# Nanobody mutations against a Fusobacterium carboxymuconolactone decarboxylase family protein

Target sequence: MTDREKSIVIVSVFTAKGDMIELEKSIKLALEKGVTVNEIKESMIQLYAYCGFPRSLNALGILFKIIRNILSEGR

Starting nanobody: QVQLVESGGGLVQAGGSLRLSCAASGRPFSEYIFAWFRQAPGKEREFVAAVDQGSTTDYADSVKGRFTISRDNAKNTVFLQMNSLKPEDTAVYYCAALLFVPRGGGQEPEVYWGQGTQVTVSS

Here is the predicted structure of the unmutated complex.
């Protein structure tokens, strides 16, 4: 299993658990490993059927929080 | 290489509407995540809205329901439709773009900014 694939699995686990702190860390790592924003979104959408709409919606919120922070801190 | 040019700012009465545009050039438009930020005099720059490559949007609580971000891939342009404007919305509005570029075995974020356009909302 590649580092990329492991990162997607970890994001999926913390999405399902609703662990927002660990989810944020896992998304940052996934982005560093080359996982795209769209791949992360699709993973969260696919989990909707298994972990419910609130967990998937909260996870998408964390993804965009990370995007906002990159934009705010970036140059 | 990547260039962002804002336009459409101006003076408008409270309750009015204004549409900002951000023309993007450089890498293919579809690869960018776009955002609007704003900065009022004496205040920190604050997030307004973002739209990702798949047209998913996100908004600051202070503008939800009043502002709409959109992108037009045919025109390489991002828009911010601002309705129900308040004096508190007075600021310089900046377009920003986020691109993830390959680096070694992964990727890194790069962020680009426009020069800004002034929006003034009179009471």
């Amino acid at each position: 299993m590649t580092d990329r694939e492991k990162s997607i699995v970890i994001v999926s686990v913390f999405t399902a658990k609703g662990d927002m702190i660990e989810l944020e860390k896992s998304i940052k790592l996934a982005l560093e490993k080359g996982v795209t924003v769209n791949e992360i979104k699709e993973s969260m959408i696919q989990l909707y059927a298994y972990c419910g709409f609130p967990r998937s919606l909260n996870a998408l919120g964390i993804l965009f929080k990370i995007i906002r922070n990159i934009l705010s801190e970036g140059r | 290489q990547v260039q962002l040019v804002e336009s459409g700012g101006g003076l408008v009465q409270a309750g009015g509407s204004l549409r900002l545009s951000c023309a993007a050039s450089g890498r293919p438009f579809s690869e960018y995540i776009f955002a609007w930020f704003r900065q009022a005099p004496g205040k920190e720059r604050e997030f307004v809205a973002a739209v990702d490559q798949g047209s998913t949007t996100d908004y600051a609580d202070s503008v939800k329901g009043r502002f709409t971000i959109s992108r037009d891939n045919a025109k390489n342009t991002v828009f911010l439709q601002m309705n129900s404007l308040k004096p508190e919305d007075t600021a310089v509005y900046y377009c920003a773009a986020l691109l993830f570029v390959p680096r070694g075995g992964g990727q890194e974020p790069e962020v680009y900014w426009g020069q800004g356009t002034q929006v003034t909302v009179s009471s």

The site was mostly helical. It comprised a hydrophobic patch (target L31, V37, F64, I67, I70 and L71), the charged K41 and R68, and loop backbone around G34 and V35. Numbering runs sequentially along each chain, with no antibody scheme applied. All structures and outcomes were computed, so experiments might show different effects. Mutations were made on the nanobody, and each mutant was compared with the reference, the best design up to that point.

1. Y59R/V111T changed CDR2 Y59, whose backbone hydrogen-bonded to target R68, and CDR3 V111, which rested on target I70, L71 and G74. The result was a large predicted gain, and this mutant became the reference. R59 had no stable contact, while T111 left I70 but hydrogen-bonded to the G74 backbone, and nanobody A50 met F64. A hydroxyl may suit this helix end, though neither mutation was tested alone.

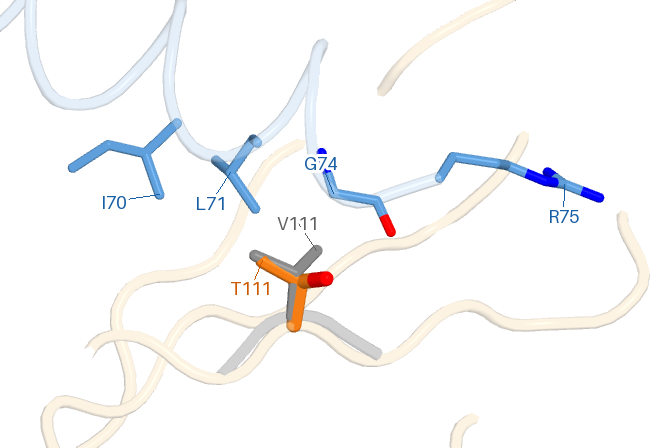
V111T beside target I70, L71, G74 and R75, with the old side chain gray, the new one orange and target residues blue. These views use one predicted model apiece and draw its polar contacts as dashes; the text goes by what most predictions agree on, which may be fewer bonds.

2. T56S/T111I altered CDR2 T56, which hydrogen-bonded to target K41 and touched F64, along with T111 and its bond to G74. Computed binding went down. S56 kept the same partners, whereas I111 regained I70 but lost the backbone bond, a plausible but unisolated cause.

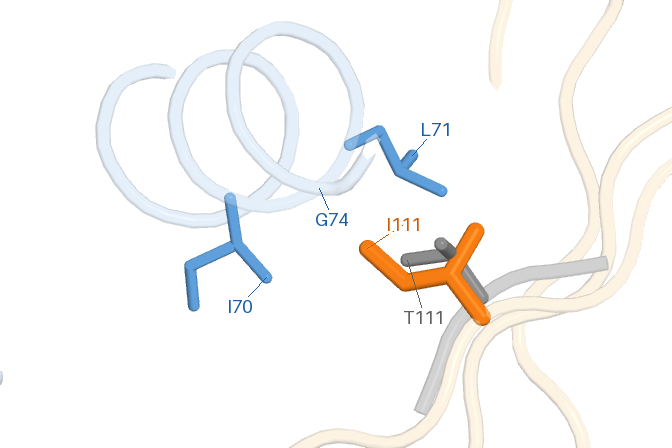
T111I with target I70, L71 and G74.

3. Q107N shortened a CDR3 residue that hydrogen-bonded to the backbone of target L31, V35 and E32 and lay against L31 and G34. Predicted binding was weaker. N107 touched E32 and G34 and kept the backbone bond to E32, but probably could not reach L31 and V35 and offered too little in exchange.

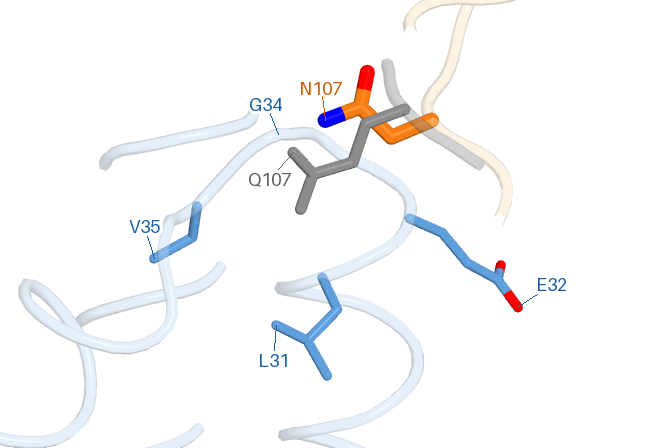
Q107N with target L31, E32, G34 and V35.

4. I33T/G54D replaced CDR1 I33, seated on target V37 and I67, and CDR2 G54, which grazed K41. The pair was predicted to be deleterious. D54 formed a salt bridge with K41, but T33 only brushed I67, nanobody T56 lost its K41 bond, and CDR3 contacts shifted. Lost hydrophobic packing may have outweighed the new charge pair.

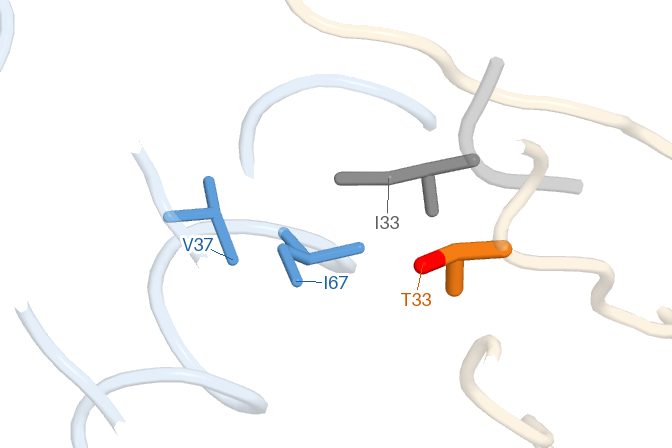
I33T with target V37 and I67.

5. I33L/A50G changed the isoleucine on target V37 and I67 and the CDR2 alanine against F64. Computed binding fell sharply. L33 kept the same partners, while G50 had no lasting contact. Altered branching or a more flexible strand could be responsible, but the mutations were not separated.

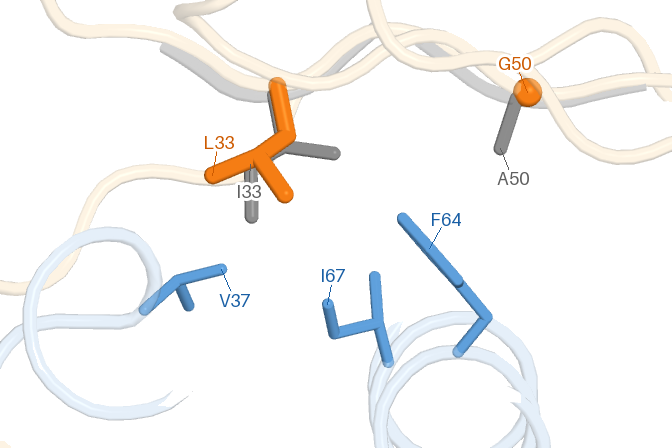
I33L and A50G with target V37, F64 and I67.

6. L98P substituted a CDR3 leucine lying on target I70 and L71. A large predicted loss followed, and the mutant could not be placed reliably on the target. Proline probably removed hydrophobic bulk while also constraining the loop backbone.

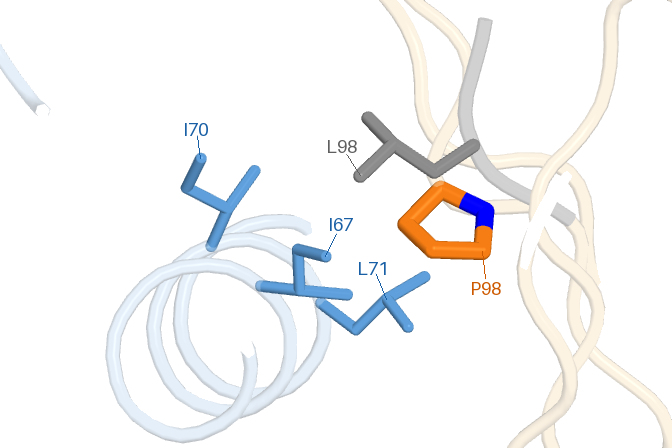
L98P, overlaid on the reference pose, with target I67, I70 and L71.

7. Q107R put a positive charge in place of the glutamine bonded to the backbone of target L31, V35 and E32. The mutant was expected to be a much weaker binder. R107 retained only the E32 backbone bond and contact with G34. The missing bonds may have contributed, but contacts did not explain why it fared worse than asparagine.

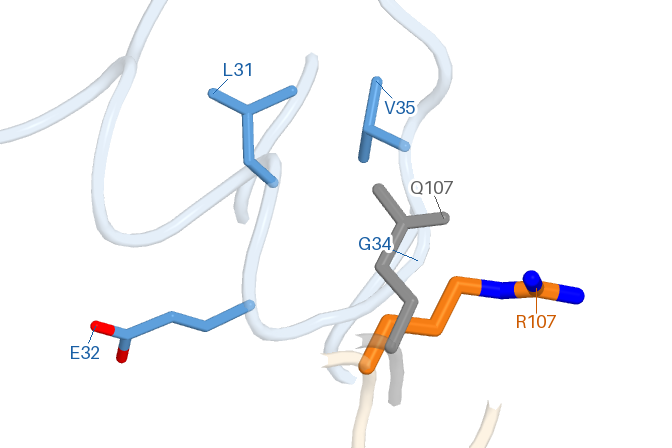
Q107R with target L31, E32, G34 and V35.

8. T56V exchanged a hydroxyl for a methyl group on the residue touching target K41 and F64. Computed binding went down. V56 still met F64, and nanobody F100 picked up V37, but the K41 hydrogen bond disappeared. With the shape nearly unchanged, the hydroxyl was likely what mattered.

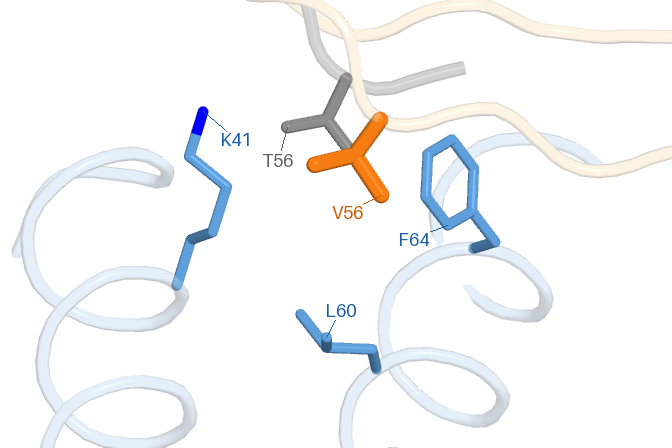
T56V with target K41, L60 and F64.

9. L98R/F100S replaced the CDR3 residues covering target I70 and L71 (L98) and L31 and I70 (F100). Predicted binding was far weaker, and no dependable binding arrangement emerged. A charge and a small polar group presumably suited this hydrophobic surface poorly, though their shares of the loss were unknown.

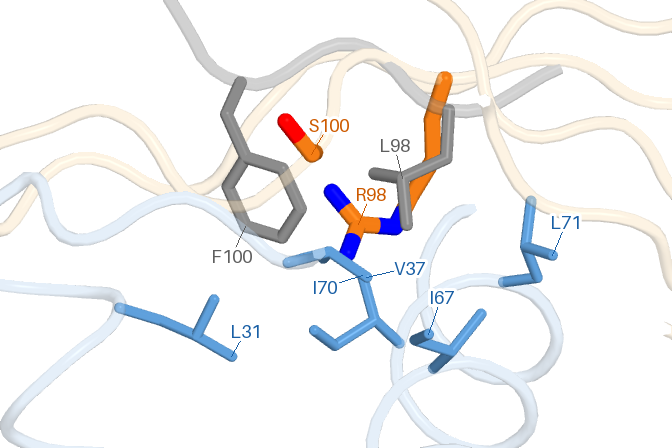
L98R and F100S, overlaid on the reference pose, with target L31, V37, I67, I70 and L71.

10. T56Y/T111M enlarged the threonines that hydrogen-bonded to target K41 and the G74 backbone, respectively. The combination was predicted to be strongly deleterious, and its placement was uncertain. Crowding or the loss of a well-placed hydroxyl could have acted at either position.

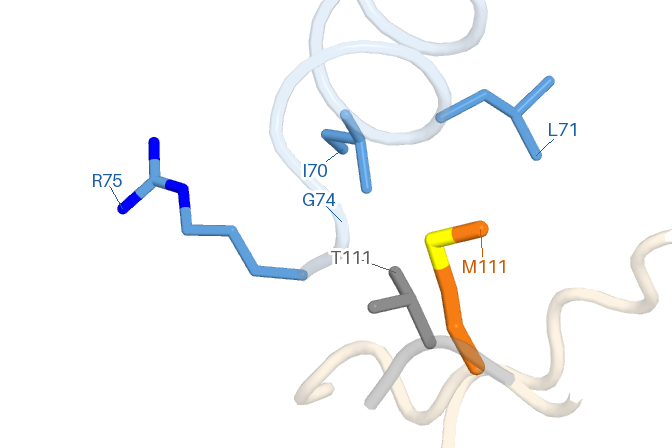
T111M with target I70, L71, G74 and R75.

11. I33Y brought an aromatic ring to the position on target V37 and I67. Computed binding dropped steeply. Y33 kept those partners and added F64, but nanobody T56 lost its K41 bond and the bonds from Q107 were rearranged. The ring may have been too bulky to fit without disturbing the neighbouring loops.

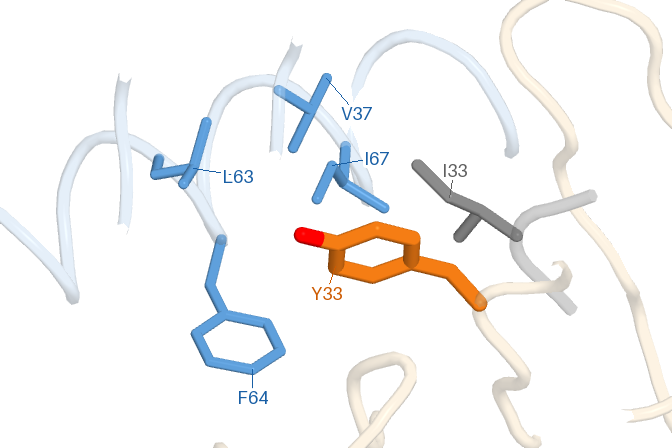
I33Y with target V37, L63, F64 and I67.

12. D58V/Q107L put hydrophobic side chains at CDR2 D58, which lay against target F64, and at Q107, which bonded to the backbone around L31 and V35. The predicted loss was large, with no trustworthy model of the complex. Either polar group might have been missed, including the aspartate that had paired with target R68 in the starting design.

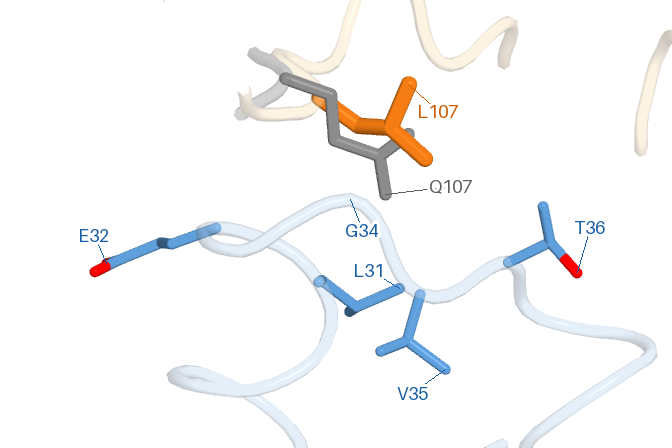
Q107L with target L31, E32, G34, V35 and T36.

13. T57H/D58W changed adjacent CDR2 residues, T57 skimming target F64 and D58 resting on it. This mutant was expected to bind far more weakly, and the model found no convincing position for it. Added bulk beside F64 or the loss of negative charge near R68 were possible causes.

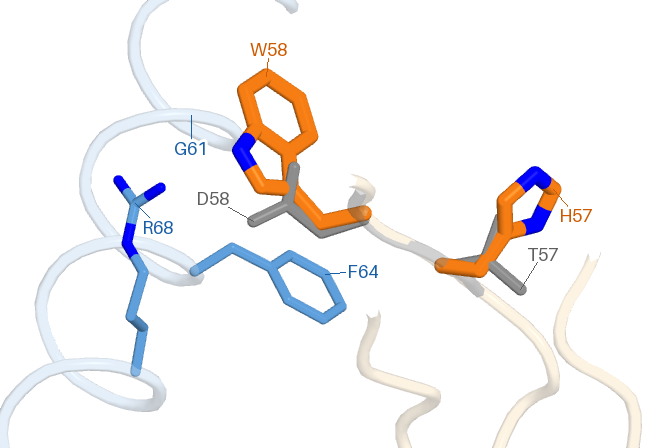
D58W and T57H, overlaid on the reference pose, with target G61, F64 and R68.

14. D52Y replaced a CDR2 aspartate that formed a salt bridge with target K41 and touched F64. Predicted binding was stronger, and the mutant became the reference. Y52 spanned V37, K41, F64 and I67. The backbones of nanobody Q53 and R59 bonded to K41 and R68, respectively, and L98 reached I67, while A50 left F64. Covering the hydrophobic patch was apparently worth more than the salt bridge.

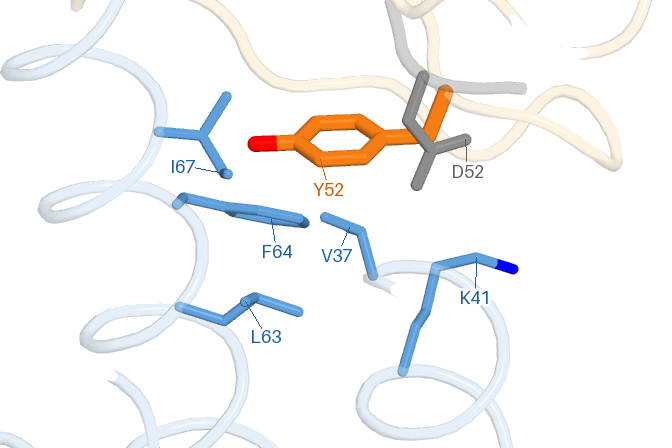
D52Y with target V37, K41, L63, F64 and I67.

15. Y52R/D58L changed that tyrosine, on target V37, K41, F64 and I67, together with D58, which now touched F64 and formed a salt bridge with R68. Computed binding went down heavily, and the complex could not be modelled with confidence. Adding a positive charge and removing a negative one probably suited K41 and R68 poorly, though neither change was isolated.

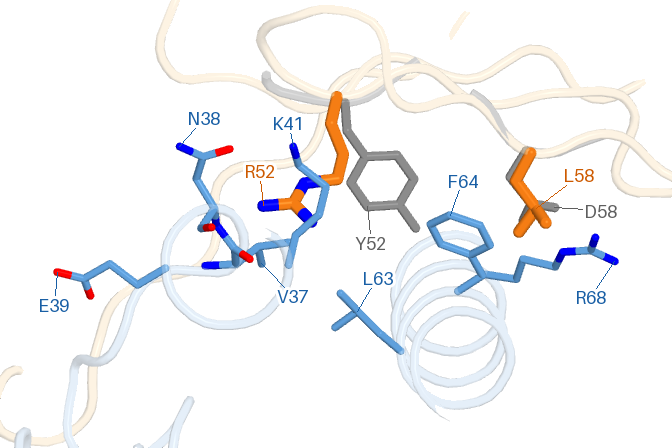
Y52R and D58L, overlaid on the reference pose, with target V37, N38, E39, K41, L63, F64 and R68.

16. Q107W placed a large ring where glutamine bonded to the backbone of target L31 and V35 and touched L31 and G34. It was predicted to be neutral, and the reference was retained. W107 lay along E32, K33 and G34 with a backbone bond to E32, while nanobody F100 lost I67. Broad packing may have offset the lost glutamine bonds, as asparagine and arginine had not managed to do.

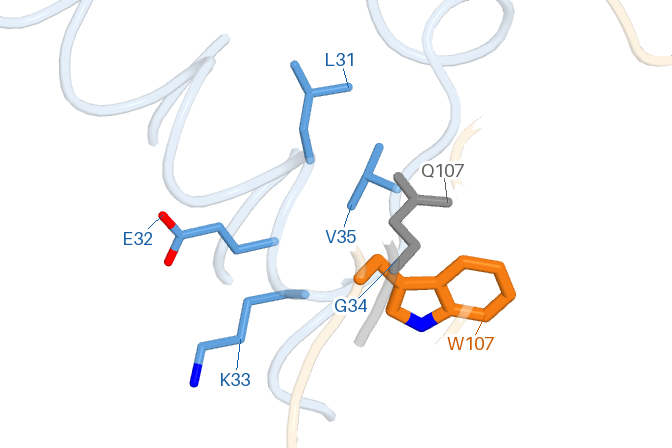
Q107W with target L31, E32, K33, G34 and V35.

17. Y52E swapped the ring on target V37, K41, F64 and I67 for an acidic side chain. The outcome was a predicted loss. E52 made a salt bridge with K41 and still touched V37 and F64, but not I67, and the contacts gained by nanobody Q53, R59 and L98 disappeared. As with aspartate, charge pairing seemed to contribute less than aromatic packing.

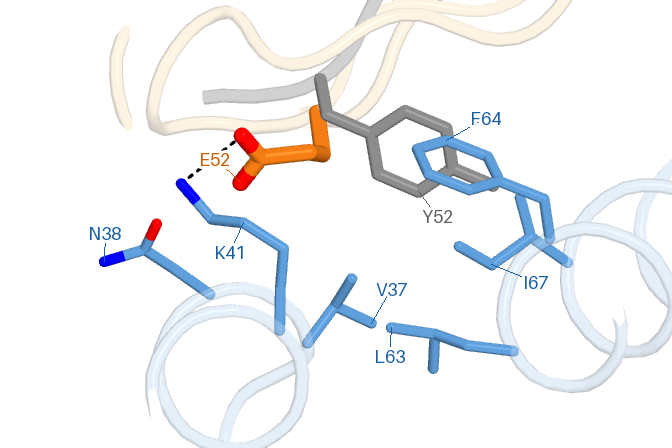
Y52E with target V37, N38, K41, L63, F64 and I67.

18. T57D/D58F altered T57, in slight contact with target F64, and D58, which touched F64 and paired with R68. Predicted binding was much weaker, with no reliable docking arrangement. An aspartate one position earlier probably could not stand in for D58, although the ring might also have crowded F64.

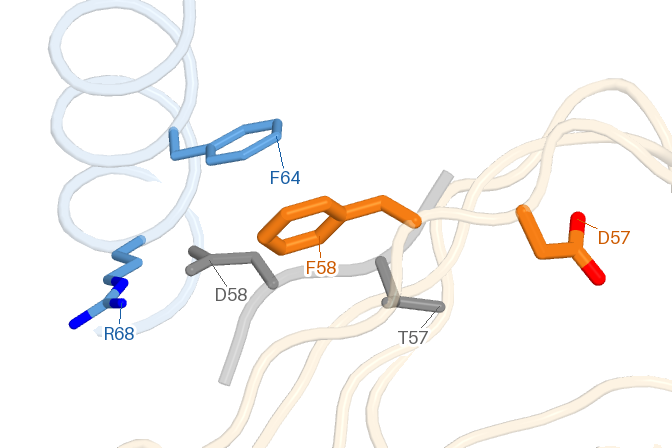
D58F and T57D, overlaid on the reference pose, with target F64 and R68.

The best design overall was mutant 14, carrying D52Y/Y59R/V111T. It had a confidently modelled interface and was expected to be a far stronger binder than the starting nanobody.

Final sequence: QVQLVESGGGLVQAGGSLRLSCAASGRPFSEYIFAWFRQAPGKEREFVAAVYQGSTTDRADSVKGRFTISRDNAKNTVFLQMNSLKPEDTAVYYCAALLFVPRGGGQEPETYWGQGTQVTVSS

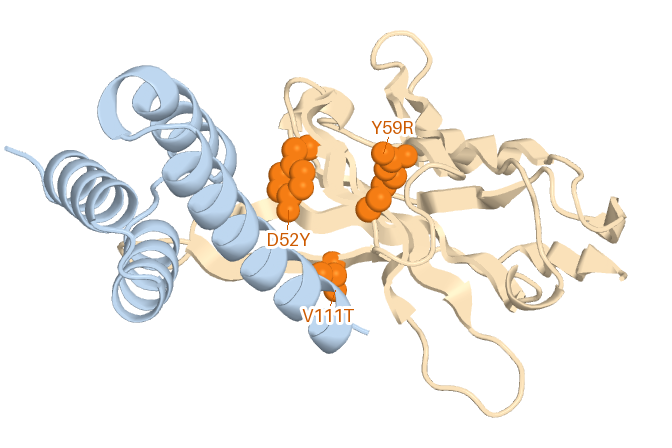
The final complex, with the target pale blue, the nanobody pale orange and side chains that differ from the start as orange spheres.

The predictions favored well-fitted hydrophobic coverage of the target's central patch: an aromatic at nanobody 52 over V37, F64 and I67, isoleucine at 33, and L98 and F100 across L31, I67, I70 and L71. Framework F37 and F47 also contacted the target but were never varied.

Around that patch, they favored a small hydroxyl-bearing residue at 56 for target K41, aspartate at 58 for R68, and glutamine at 107 for the L31 and V35 backbone, with tryptophan about equal there. R59 and T111 were supported only as a pair. Every replacement of D58 brought a large predicted loss, though always alongside another mutation.

The predictions argued against tyrosine at 33, proline at 98, asparagine or arginine at 107, and giving up hydrophobic packing for a salt bridge with target K41.